Designing a minibinder against a Pelagibacterium cupin

The target is a cupin domain-containing protein from Pelagibacterium sp. YIM 151497, or possibly one domain of it.

Target sequence: MALAHVEPGASRNLLHEPQTAKSTALVKTDAFEAINLVVPQGRIIAPHDVEGPITLYCIKGRVALVLEEKEVEMQTGDWLHLEGGITHGLRGVEEARLILTIIYVQG

The starting binder has 67 residues: QSFYALIDEEDLTPEEKALLDKYQKFADAYNRKKEKEGMVTPDEIGMMPSAWRKFVEAYQRRLREQQ

In silico complex, binder last:
Amino acid sequence: MALAHVEPGASRNLLHEPQTAKSTALVKTDAFEAINLVVPQGRIIAPHDVEGPITLYCIKGRVALVLEEKEVEMQTGDWLHLEGGITHGLRGVEEARLILTIIYVQG
Amino acid sequence: QSFYALIDEEDLTPEEKALLDKYQKFADAYNRKKEKEGMVTPDEIGMMPSAWRKFVEAYQRRLREQQ
């Protein structure tokens, strides 16, 4: 069965789900979207800048959030947010899984 | 086009690949030295963000020109 989006009010334990080799969408609404990102060791998520703010929560492994002037290492349990428009990439230090939430802005 | 996709080196130009390889070399050296010794020199710290910035500039310029 293809992975379905998480329904409102339904819980999903992302640490105990079967391993996937690819990032998967968790939900996309008119207000936000959430993605279960997979960053293999040594691999790099291409640089992005999105209009609205984002949050990142590292649920497994270790990753470097790569910003214009610095890197911020995240390990299991680490959470952070970025304002909209900040260019960022992600480099897997150890195979990592993160929950990315993108907040849409209303024009 | 995939959002938050892994970089596929086959899709990079030679310039982009060279810049990314340079960044990865510094990042690997930084990680090994930090793990072994607990700290890195100012030069090593500065080289990593500089290489990344140059890669980002080339990469994003190409994508804009393709649109």

The site spans target strands carrying I44, V66, E71 and R91, and loops at A46–H48 and E68–E69. The binder meets it with an N-terminal loop and two helices. All structures and binding changes here are computed predictions, not measurements. Each mutant carries swaps in the binder and is compared with the baseline, the best design so far.

1. Problem: What does Y4F/L20F/K25E do to the starting design? Solution: Predicted affinity falls sharply, and the mutant cannot be placed reliably on the target. In the baseline, loop residue Y4 nestles among target L37, I45, H48, H88 and L100 and hydrogen-bonds to H88. In helix 1, L20 rests on target I44, while K25 has no lasting contact. Losing the tyrosine hydroxyl or crowding I44 could be responsible, but the swaps are not separated.

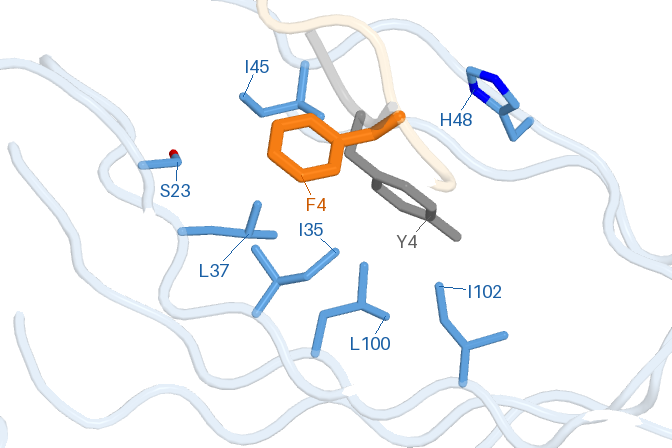
Y4F, with the old side chain gray, the new one orange and target residues, including L37, I45, H48 and L100, blue. These views use one predicted model apiece and draw its polar contacts as dashes; only those that persist from model to model count as bonds in the text.

2. Problem: How does Y4T fare alone? Solution: Computed binding goes down, with no dependable bound structure. Threonine keeps a hydroxyl but is probably too short to fill the tyrosine's hydrophobic pocket or reach target H88.

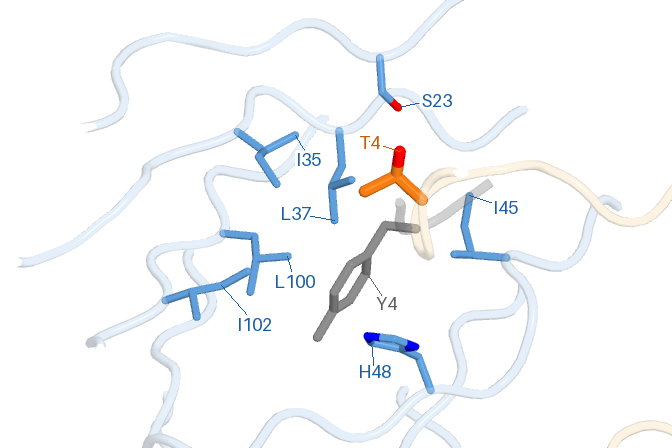
Y4T beside target L37, I45, H48 and L100.

3. Problem: What follows from K34Q in helix 1? Solution: Predicted affinity is about the same. Neither lysine nor glutamine holds a steady contact with the target, so the charge seems dispensable at this stage. The baseline stays.

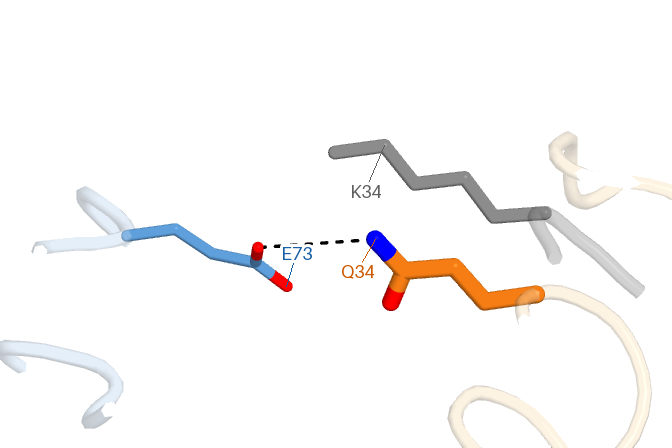
K34Q near target E73.

4. Problem: What is the effect of F3M/Y4L/V56H? Solution: Computed binding drops steeply, and the binder's placement becomes uncertain. The original F3 lies against target H48 and V50, and V56 in helix 2 against target P47. Leucine at position 4 lacks both ring and hydroxyl, while histidine brings a larger, polar group to the proline contact. Any of the swaps may contribute.

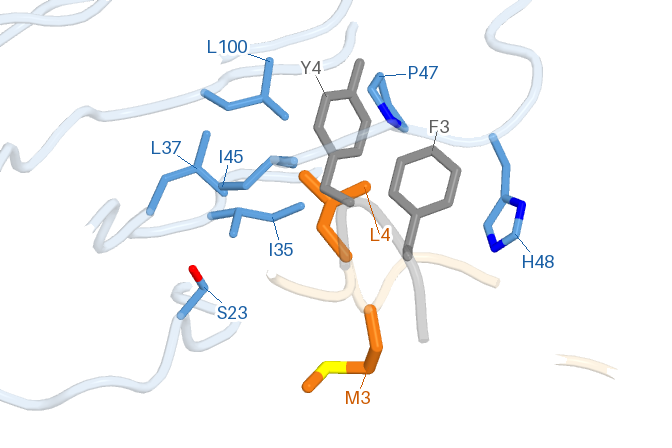
Y4L and F3M with target I35, L37, I45, H48 and L100.

5. Problem: Can leucine stand in for tyrosine in Y59L? Solution: Predicted affinity decreases greatly, and no trustworthy complex emerges. Y59, in helix 2, covers target A46 and P47. Aromatic rings sit well against proline, and leucine probably lacks the reach and flat face to do the same.

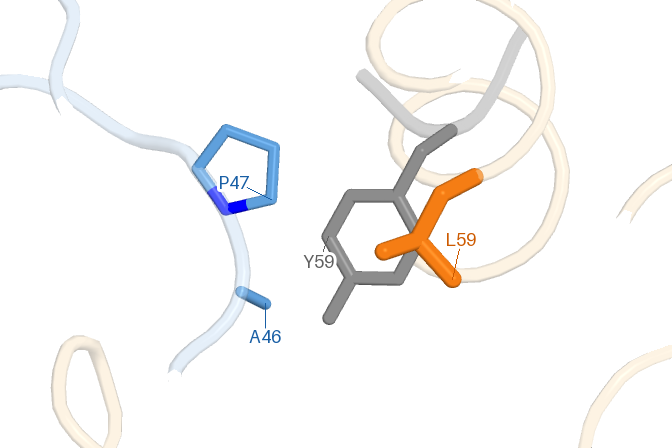
Y59L next to target A46 and P47.

6. Problem: What happens with R53V in helix 2? Solution: Computed binding goes down, leaving the binding mode unresolved. R53 leans on target E68 in an acidic loop. Valine offers that loop no polar partner and is less suited to a helix, either of which might explain the loss.

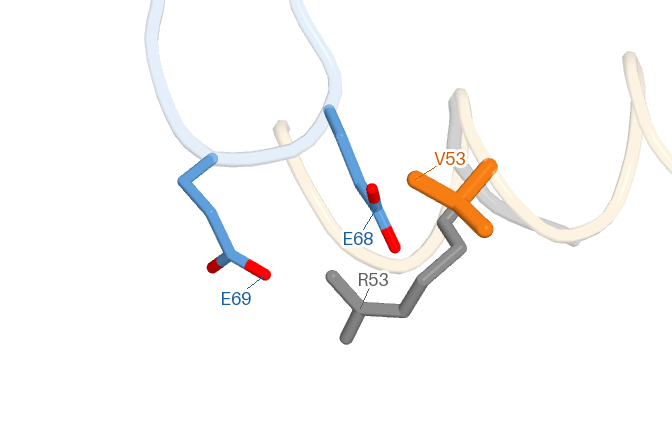
R53V, laid onto the earlier design's pose, near target E68 and E69.

7. Problem: How does N31D in helix 1 compare? Solution: Predicted affinity increases. The asparagine only grazes target R91, whereas aspartate forms a salt bridge with it and also contacts target V93. The side chains are nearly the same size, so the added negative charge is the likely cause. This mutant becomes the baseline.

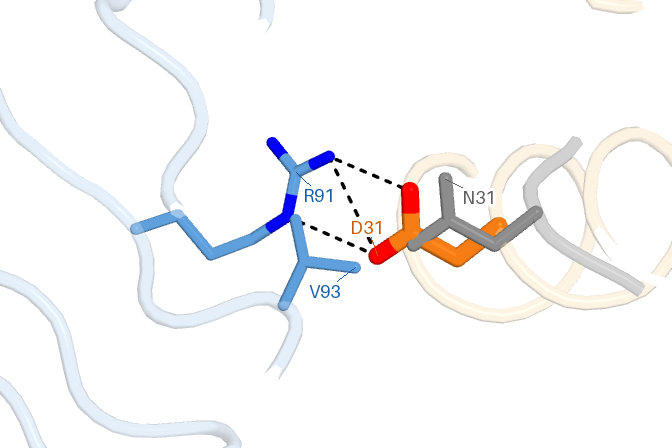
N31D with target R91 and V93.

8. Problem: What about A27E, one helical turn away? Solution: Predicted affinity falls a long way, and the model finds no convincing way to dock the mutant. A27 sits directly against target R91, with target E71 nearby. Glutamate may be too bulky for that gap, and E71 may repel it.

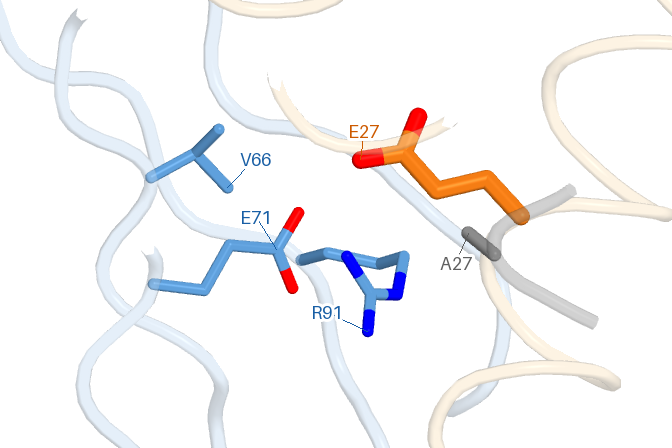
A27E, laid onto the earlier design's pose, among target V66, E71 and R91.

9. Problem: What does F3S/D8E/R53N bring? Solution: Computed binding goes up. In this baseline F3 only brushes the target, and serine gives up that light contact. D8 has no steady partner, but the longer E8 forms a salt bridge with target R43. N53 loses the arginine's salt bridge to target E69, yet stays against target E68 and hydrogen-bonds to its backbone. Either new polar contact may help, and all three swaps are carried forward.

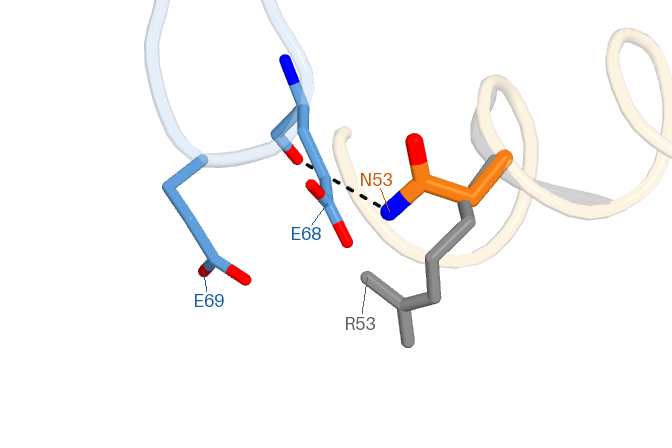
R53N beside target E68 and E69.

10. Problem: How does the interface respond to D31W? Solution: Predicted affinity decreases. Tryptophan reaches target A64 and E73 and hydrogen-bonds to target E71, while binder Y23 gains contact with target E71 and R91. However, the salt bridge from position 31 to R91 is gone, and that charge pair appears to be worth more than the added surface. D31 stays.

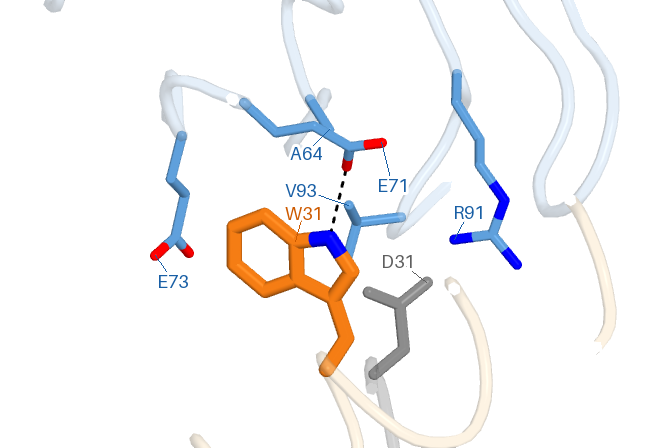
D31W with target A64, E71, E73 and R91.

11. Problem: Does Q60S in helix 2 make a difference? Solution: Computed binding is essentially unchanged. Glutamine just skims target P47, D49 and T87, and serine makes no regular contact, suggesting that this edge position contributes little. The swap is not kept.

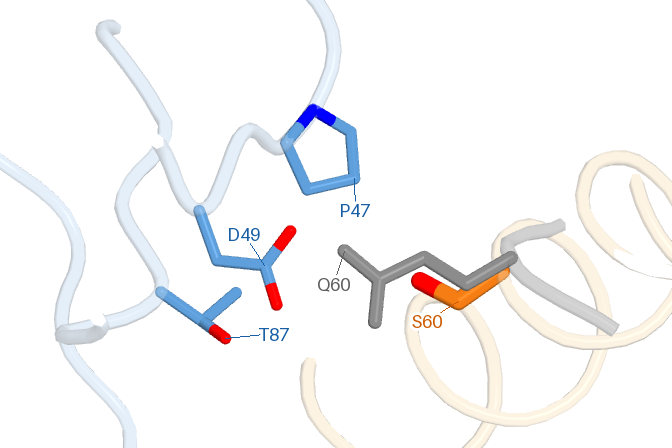
Q60S near target P47, D49 and T87.

12. Problem: What comes of A5V/Q24M/P42K? Solution: Predicted affinity rises. Loop residue V5 keeps the alanine's backbone hydrogen bond to target A46. In helix 1, M24 gives up the glutamine's hydrogen bond to the backbone of target G42, but lies across both I44 and R91 of the target. Binder P42, in a loop, touches target E71, whereas K42 has no stable partner. Methionine's broader nonpolar contact is a plausible contributor, though it is not tested alone. All three swaps enter the baseline.

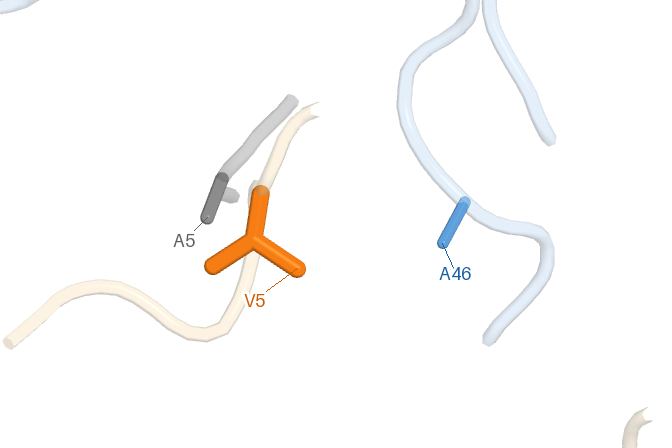
A5V beside target A46.

13. Problem: How does K34M/N53L/V56F perform? Solution: Computed binding goes down heavily. K34 by now forms a salt bridge with target E73, which methionine loses, and L53 loses the hydrogen bond to target E68. F56 touches target T87 as well as P47, and binder K42 gains a salt bridge to target D78. Meanwhile binder W52 leaves target I44 and G89, and binder Y59 leaves P47. The larger F56 may be displacing these neighbors, although the lost polar contacts could matter too.

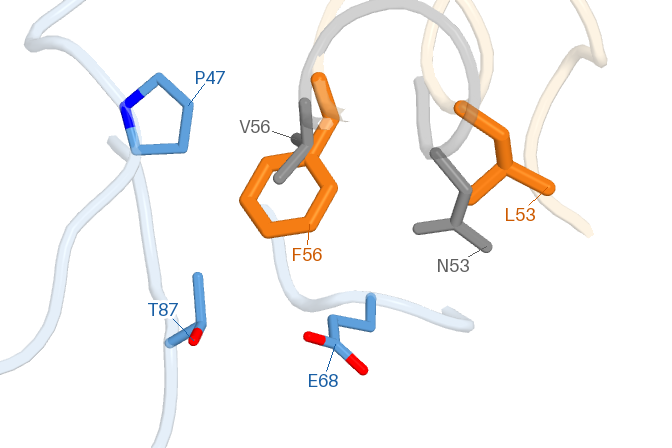
V56F and N53L with target P47, E68 and T87.

14. Problem: What changes with S3A/M47A/S50K? Solution: Predicted affinity holds about level. A3 settles against target H48, which serine only grazes, and binder P49 picks up contact with target E69. Positions 47 and 50 in helix 2 do not engage the target steadily before or after, so these sites seem tolerant. The baseline is retained.

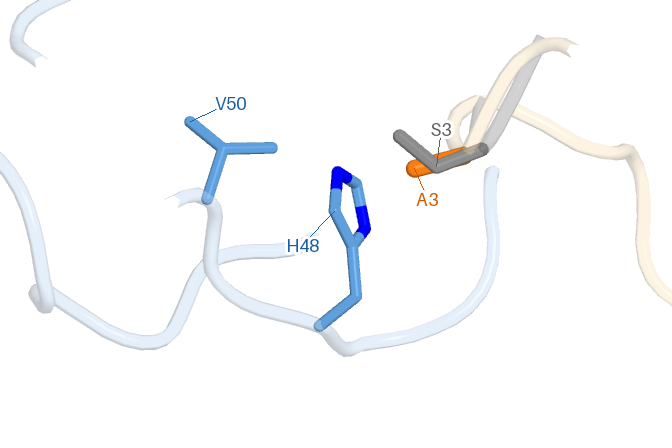
S3A near target H48 and V50.

15. Problem: Where does S3W/Y4N/P49R lead? Solution: Predicted affinity falls. W3 gains contact with target S23, I35 and L100. In helix 2, P49 is scarcely in touch with the target, whereas R49 hydrogen-bonds to the backbone of target L67 and E68 and forms a salt bridge with target E71. But N4 abandons the tyrosine's pocket and its bond to target H88, merely brushing target I45. That loss probably outweighs the gains, consistent with Y4T.

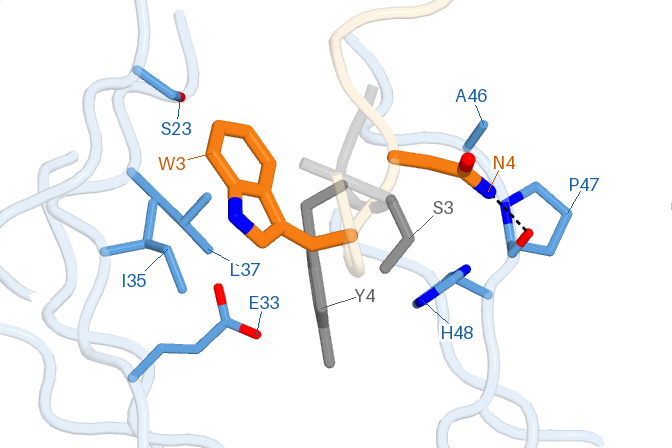
Y4N and S3W with target S23, I35, L37 and H48.

16. Problem: What does I7V do in the N-terminal loop? Solution: Computed binding stays much the same. Both residues make backbone hydrogen bonds to target R43 and I44 and rest against target I44 and A46. These bonds do not involve the side chain, and valine seems large enough for the rest. I7 remains.

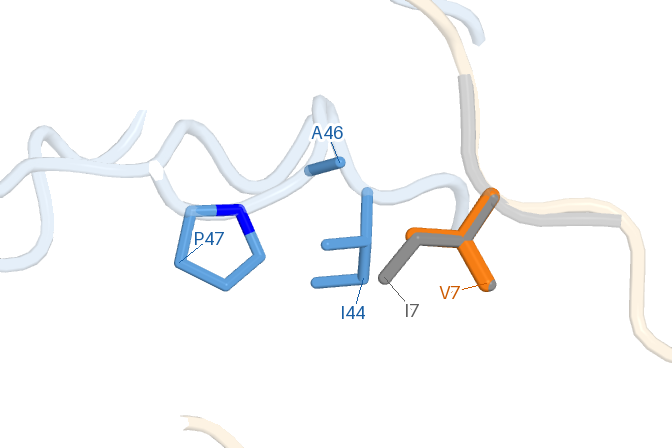
I7V alongside target I44, A46 and P47.

17. Problem: What is the result of L6T/E8F/A27E? Solution: Predicted affinity decreases substantially. L6 spans target P40, R43 and I45, but threonine keeps only R43. F8 loses the salt bridge to that arginine, and binder I7 loses its backbone bond there. E27 does form a salt bridge with target R91, but sits close to the like charge of target E71, and binder D31 slips off target V93. A27E is harmful alone, and the loosened loop may add to the cost.

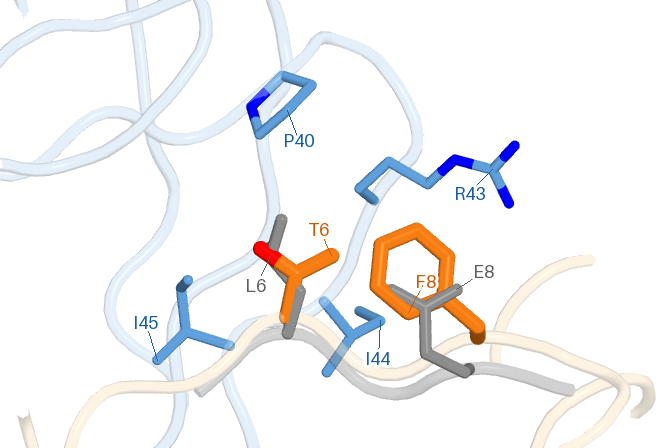
L6T and E8F with target P40, R43, I44 and I45.

The best design is mutant 12, which carries F3S/A5V/D8E/Q24M/N31D/P42K/R53N. Its predicted affinity is far higher than that of the start, and its interface is modelled with confidence.

Final sequence: QSSYVLIEEEDLTPEEKALLDKYMKFADAYDRKKEKEGMVTKDEIGMMPSAWNKFVEAYQRRLREQQ

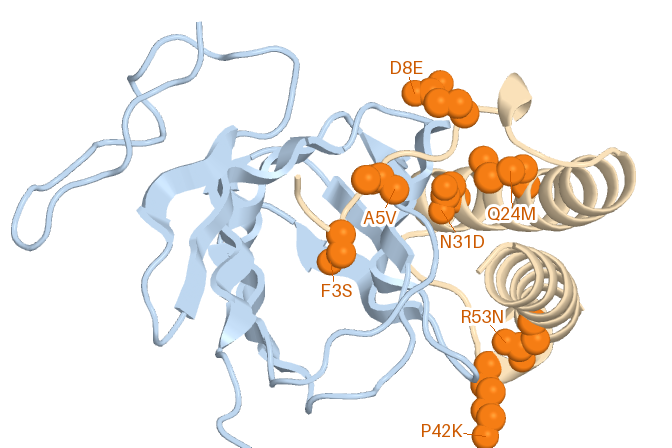
The final complex, with the target pale blue, the binder pale orange and side chains that differ from the start as orange spheres.

For this target, the predictions favor tyrosine at binder position 4, filling the pocket around target L37, I45 and L100 and hydrogen-bonding to H88. Beside it, binder residues 5 and 7 pair with the target backbone, L6 covers target P40 and I45, and either isoleucine or valine serves at position 7. Binder L20, Y23, M24 and W52 surround target I44, while W52, F55, V56 and Y59 enclose target P47. Of these, Y59 has the most direct support from a single swap.

Around this core, the predictions favor well-placed polar groups. The clearest is aspartate at binder position 31, facing target R91. Glutamate at 8, facing target R43, and asparagine at 53, bonding to the backbone of target E68, also feature, though they are only tested together. Binder Y23 hydrogen-bonds to target E71 and R91, and binder K34 pairs with target E73, perhaps offsetting that residue's closeness to D31.

The predictions argue against shrinking binder Y4 or Y59, putting glutamate in place of the small A27, or trading the charge at 31 for bulk. Nonpolar residues at 53 and larger ones at 56 are also suspect, though much of that evidence comes from combined swaps. Binder positions 3, 47, 50 and 60 appear to leave room for change.